Engineer: The target is a type II toxin-antitoxin system HicA family toxin: MPKWKPCKRRVFIKKLVQLDFNVPEPGGRHFYMRHGTKVLTIPTNDEYSVPLLKMMIKELEKLIGRTITLEEWDKL
The starting antibody Fv is: VH: EVQLVESGGALVQPGRSLRLSCAASGFTFSNRIMHWVRQAPGKGLEWVSGISSDGSKTGYADSVKGRFTISRDNAKNSLYLQVNSLRAEDTALYYCVKDLGLYQSGSLFLAYLEYWGQGTLVTVSS VL: DIVMTQFPLSLPVTPGEPASISCRSSQSLQDRNGNLFLDWYLQKPGQSPQLLIYLGSIRASGVPDRFSGSGSGTDFTLKISRVEAEDVGVYYCMQNLQRSTFGQGTRLEIK

Analyst: All structures and outcomes here are computed predictions, not measurements, and real binding may differ.

Engineer: Numbering each chain sequentially, what happens to binding when the binder carries VL Y54N?

Analyst: Binding probably deteriorates sharply. Framework residue Y54 only grazes the target's K14 and V17, yet with asparagine there is no reliable pose for the complex. Such light contacts don't explain the loss, though the ring may support neighbouring loops. The starting design remains the reference.

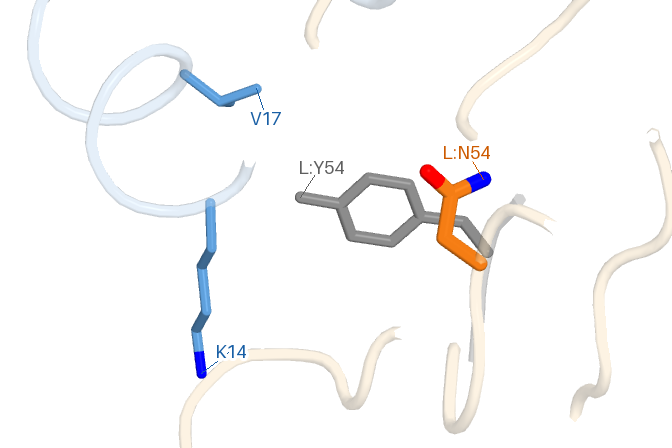
VL Y54N, laid onto the earlier design's pose, near target K14 and V17, with the old side chain gray, the new one orange and target residues blue. The close-ups each come from a single predicted structure, whose polar contacts are dashed; the text goes by what most predictions agree on, which may be fewer bonds.

Engineer: After VH L102F and VL F37Y, how well does this binder bind?

Analyst: Probably better than before. In CDR-H3, phenylalanine keeps leucine's packing on the target's D20 and backbone hydrogen bond to N22, and also reaches F21. In CDR-L1, F37 rests on the target's E25 and P26, while tyrosine here rests on P26 alone. The larger side chain at VH 102 may help, but neither swap is isolated. Both enter the reference.

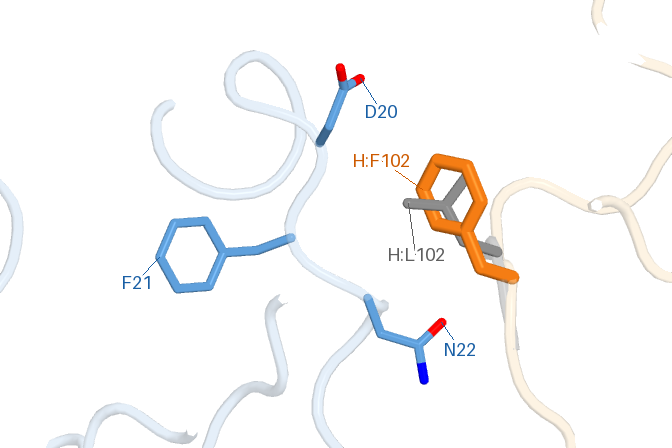
VH L102F with target D20, F21 and N22.

Engineer: What verdict would you give VL N33T?

Analyst: Favourable; predicted binding goes up. This CDR-L1 residue lies against the target's F31 before and after, and with threonine its backbone also hydrogen-bonds to the target's R9. The branched side chain may settle the loop in a shape that presents its backbone to the arginine. T33 is carried forward.

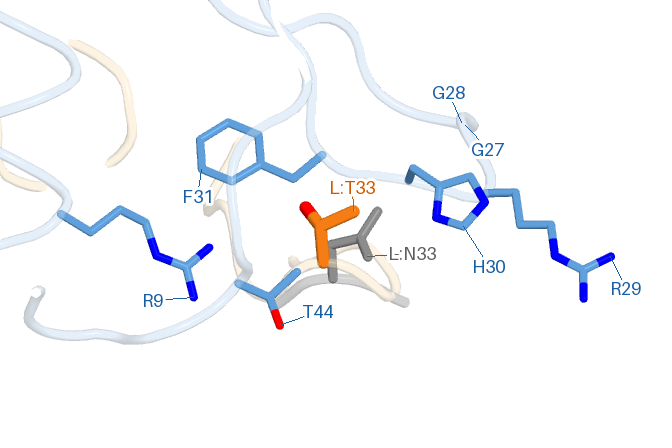
VL N33T with target R9, F31 and the neighbouring G27 to H30.

Engineer: Does the mutant with VH L110V, VL D31S and VL A60P bind less or more avidly than the reference?

Analyst: Much less avidly, by prediction. Shortening L110 in CDR-H3 loses its packing on the target's P26. In CDR-L1, D31 skims the target's E25 to G27, whereas serine makes no lasting contact. Position 60 in CDR-L2 brushes the target's K14 either way. VL T33 also loses its bond to R9, and VL R32 leaves the target's R29, ending both packing and a like-charge approach. CDR-L1 seems to shift, but no single swap can be blamed, and none is kept.

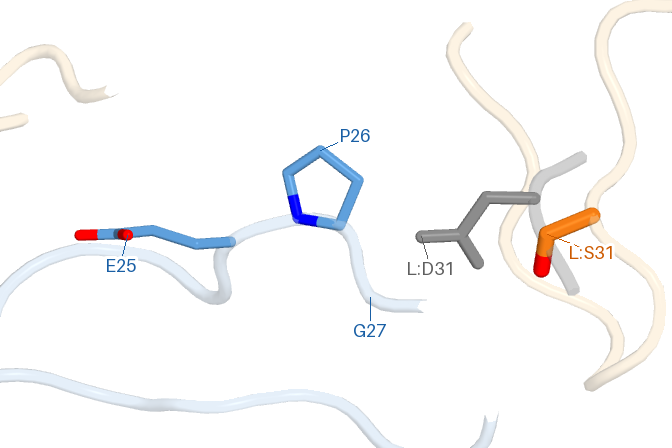
VL D31S with target E25, P26 and G27.

Engineer: Is the VH Y103S mutant a weaker or stronger partner for the target?

Analyst: Far weaker, the prediction suggests. This CDR-H3 tyrosine lies against the target's G36. Serine gives that up, and although its backbone bonds to the target's N22 and VL N35 gains contact with the target's F31, these apparently don't compensate. Glycine leaves the backbone exposed, which plausibly suits a broad, flat ring. Y103 stays.

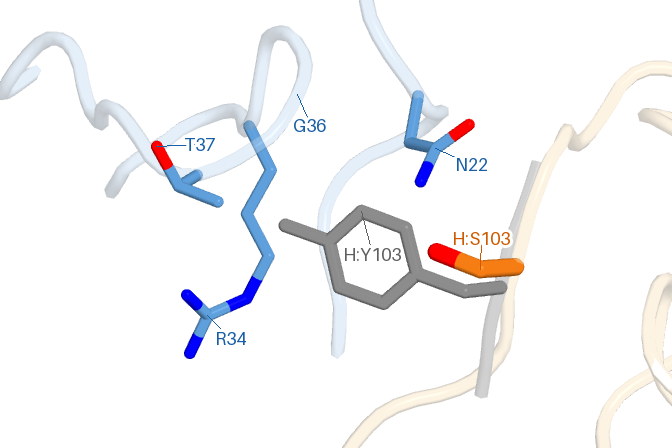
VH Y103S with target N22, R34, G36 and T37.

Engineer: What happens to binding with VH Y112F, VL N35G and VL I58F?

Analyst: It probably falls steeply, and no dependable pose emerges. In the reference, Y112 of CDR-H3 touches the target's V23, N35 of CDR-L1 hydrogen-bonds to R9, and I58 of CDR-L2 nestles against R10, I13 and K14 on the target's helix. Glycine removes a bonding side chain and phenylalanine may crowd the helix, but without a pose these are guesses. The reference stands.

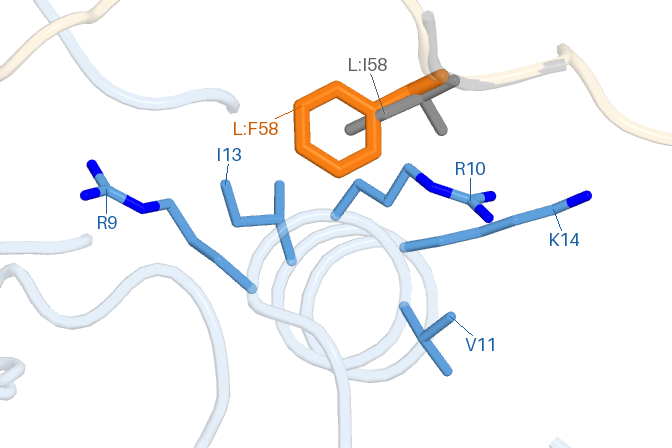
VL I58F, laid onto the earlier design's pose, near target R10, I13 and K14.

Engineer: How well does it bind after VH S105Y and VL Y37F?

Analyst: Probably less well than before. In CDR-H3, tyrosine packs on the target's R34, which serine hardly reaches. In the current reference, VL Y37 hydrogen-bonds to the backbone of the target's E25; phenylalanine keeps the packing on E25 and P26 but lacks the hydroxyl for that bond. VL N35 trades its bond to the target's R9 for contact with F31, and VL T33 picks up the target's H30. The lost bonds may outweigh the added packing. Neither swap is retained.

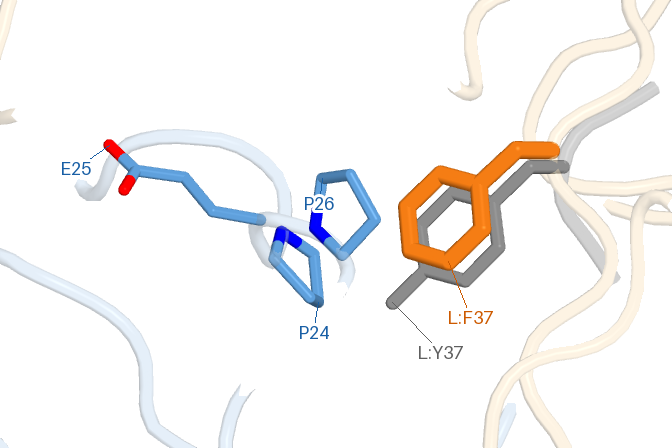
VL Y37F with target P24, E25 and P26.

Engineer: What is your verdict on VL Y54H?

Analyst: Strongly unfavourable; predicted binding drops. Y54 now leans on the target's V23, and histidine, like asparagine, leaves no trustworthy pose. Both replacements are smaller and more polar, so I infer that this position needs tyrosine's bulk or hydrophobic face. The reference keeps Y54.

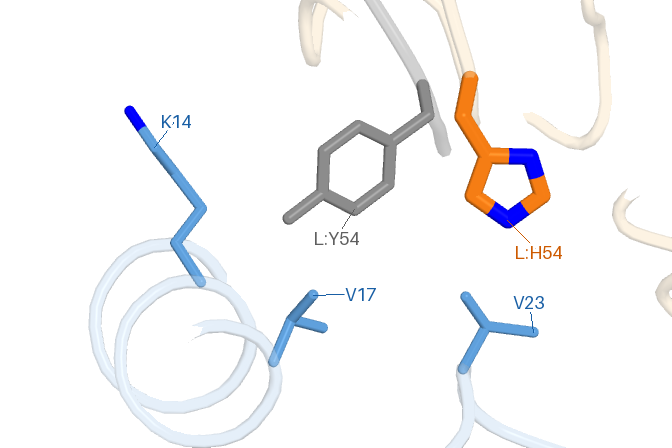
VL Y54H with target K14, V17 and V23.

Engineer: Does VL Y37R bind less or more avidly than the reference?

Analyst: It is expected to bind far less avidly. Arginine bonds to the backbone of the target's P24, but loses tyrosine's bond to E25 and its packing on E25 and P26, and forms no salt bridge with that glutamate. The VL R32 contact with R29 and the VL T33 bond to R9 go too. A flexible, charged side chain seems a poor substitute for a ring against proline, so Y37 stays.

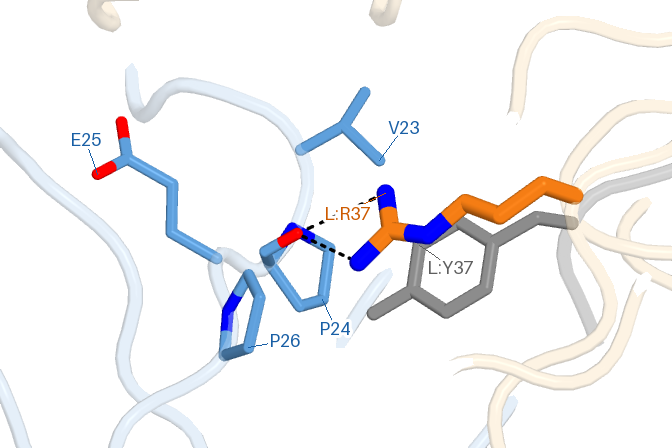
VL Y37R with target V23, P24, E25 and P26.

Engineer: Do VH G101N and VL D31T make a weaker or stronger partner?

Analyst: Stronger, it appears from the prediction. G101 in CDR-H3 scarcely meets the target's N22, while asparagine packs on N22 and V23 and hydrogen-bonds to the V23 backbone. VL T31 settles on the target's P26, which aspartate only skims. Elsewhere, VH Y103 gains contact with N22, VH S105 with R34, and VL Y37 bonds to the P24 backbone. Filling the space beside glycine plausibly helps, though the credit can't be divided. Both swaps join the reference.

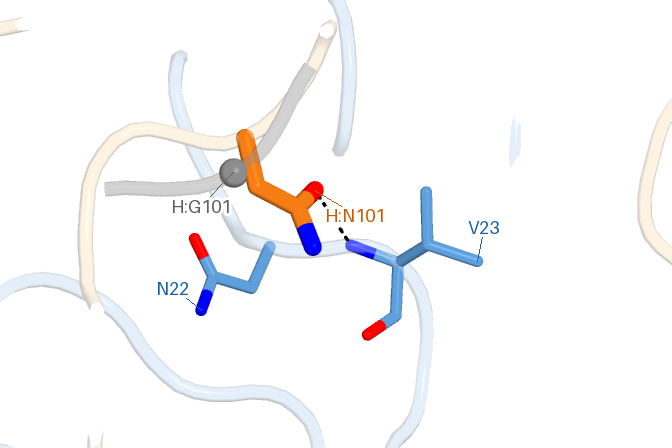
VH G101N with target N22 and V23.

Engineer: What happens when the binder carries VH N101V and VL L97Y?

Analyst: Binding probably deteriorates. Valine still touches the target's N22 and V23, but its side chain cannot make the bond to the V23 backbone. In CDR-L3, leucine sits on the target's P26, whereas the larger tyrosine only brushes it. VH Y103 also loses contact with the target's H35. Either swap could be responsible, and both are dropped.

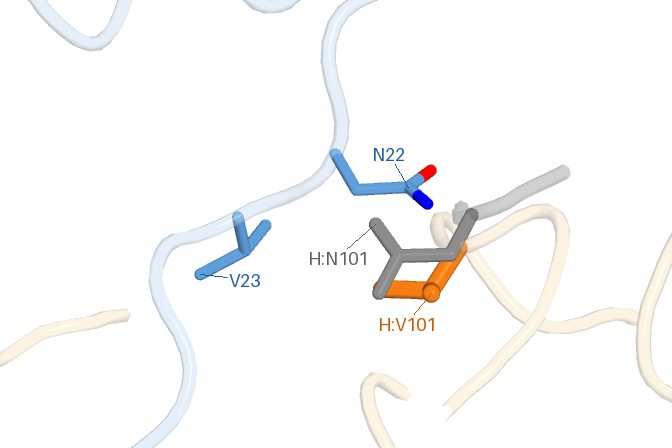
VH N101V with target N22 and V23.

Engineer: After VH S105R and VL R32Q, how well does it bind?

Analyst: Probably about as well as before. Arginine at VH 105 turns serine's hydrogen bond with the target's E25 into a salt bridge, but packs on the target's R34, bringing two positive charges together. Glutamine in CDR-L1 removes a like-charge approach to the target's R29, yet only grazes G28 and R29. Gains and costs may cancel, and the reference is unchanged.

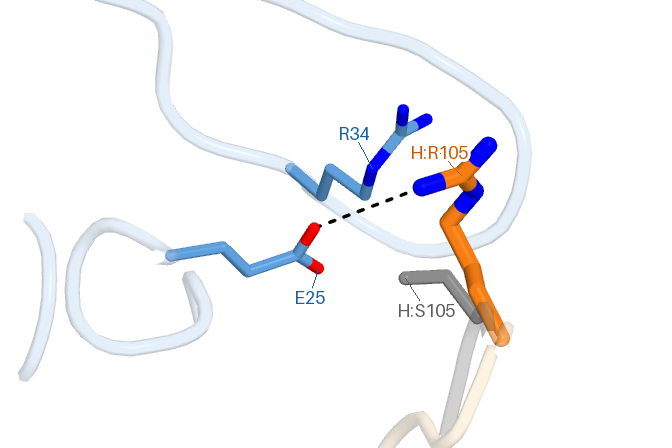
VH S105R with target E25 and R34.

Engineer: What verdict would you give VH F102K, VH S105Y and VL T31D?

Analyst: Favourable; binding is predicted to rise. K102 loses the backbone bond to the target's N22, but still packs on D20 and adds a salt bridge to it, as does VH R32 in CDR-H1. Y105 gives up serine's bond to E25, spreads over the target's N22, R34 and G36, and bonds to the G36 backbone. VL 31 returns to aspartate and its faint contacts, while VL Y37 lets go of P24.

Charge pairing and wider coverage are plausible reasons. S105Y also appears in the earlier, less favoured mutant with VL Y37F, so its value may depend on its companions. All three swaps are carried forward.

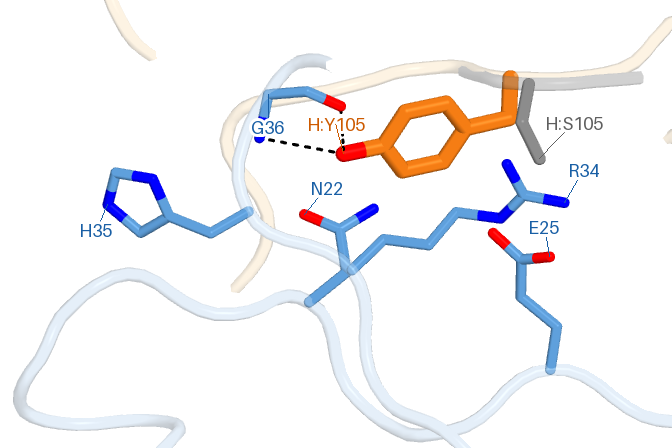
VH S105Y with target N22, E25, R34, H35 and G36.

Engineer: Does the mutant with VH N101T, VL I58L and VL L97M bind less or more avidly?

Analyst: Considerably less avidly, in the model. Threonine, like valine, touches the target's N22 and V23 without bonding to the V23 backbone. L58 keeps R10 and K14 on the target's helix but misses I13, while M97 still rests on P26. VH Y103 and Y105 both leave N22, and VL R32 leaves R29. A regained VH K102 backbone bond to N22 and new VH L110 contact with E25 apparently don't make up for this. Side-chain shape seems to matter, though the swaps can't be separated. The reference holds.

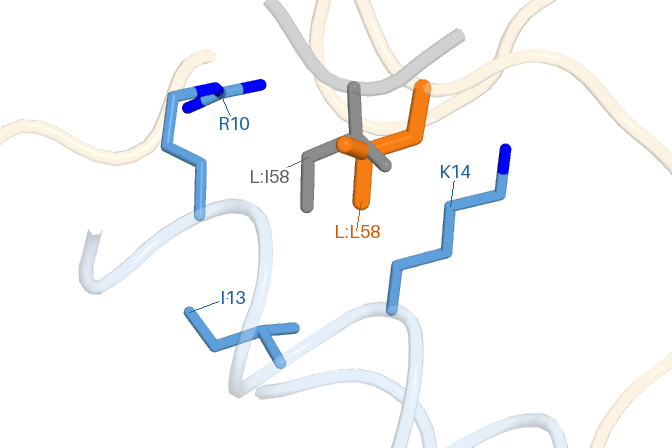
VL I58L with target R10, I13 and K14.

Engineer: With VH Y112K, VL T33V and VL Y37F, is it a weaker or stronger partner?

Analyst: Much weaker, the prediction indicates. Lysine still touches the target's V23, but brings a charge to a hydrophobic spot. V33 keeps its packing on the target's H30 and F31 yet loses the backbone bond to R9. F37 again lacks the bond to E25, and VL N35 again swaps its R9 bond for F31 contact. VL L55 also leaves the target's I13, while VH L100 gains V23 and VH K102 bonds to N22. Losing both holds on R9 may be costly, but no swap is isolated, and none is kept.

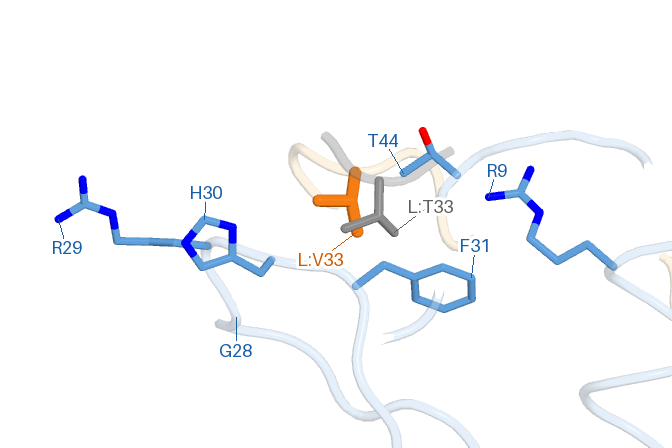
VL T33V with target R9, H30, F31 and their neighbours.

Engineer: Which design comes out best overall?

Analyst: The one carrying VH G101N, L102K and S105Y with VL N33T and F37Y. It is predicted to bind far better than the start, with a confidently modelled interface.
Its sequence is: VH: EVQLVESGGALVQPGRSLRLSCAASGFTFSNRIMHWVRQAPGKGLEWVSGISSDGSKTGYADSVKGRFTISRDNAKNSLYLQVNSLRAEDTALYYCVKDLNKYQYGSLFLAYLEYWGQGTLVTVSS VL: DIVMTQFPLSLPVTPGEPASISCRSSQSLQDRTGNLYLDWYLQKPGQSPQLLIYLGSIRASGVPDRFSGSGSGTDFTLKISRVEAEDVGVYYCMQNLQRSTFGQGTRLEIK

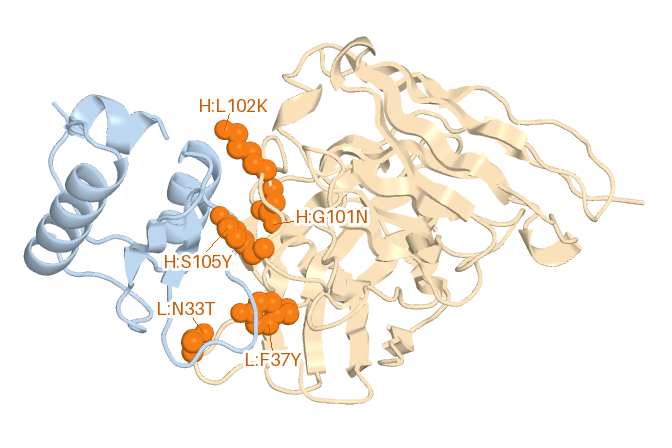
The whole final complex, with the target pale blue, the binder pale orange and side chains that differ from the start as orange spheres.

Engineer: What does this target want from a binder?

Analyst: The predictions favor positive charge at VH 32 and 102 beside the target's D20, asparagine at VH 101 to bond with the V23 backbone, and tyrosines at VH 103 and 105 covering N22 and R34 to G36. They favor tyrosines at VH 112 and VL 54 against V23, and leucines at VH 110 and VL 97 against P26, where VL Y37 adds both a ring and a bond to the E25 backbone. On the target's helix, VL T33 and N35 hold R9, while VL I58 fits against R10, I13 and K14.

The clearest things to avoid, from single swaps, are smaller polar residues at VL 54 or VH 103 and arginine at VL 37. More tentatively, since the evidence comes from combined swaps, the predictions disfavor removing the VL 37 hydroxyl, replacing VH N101 with valine or threonine, or reshaping VL I58.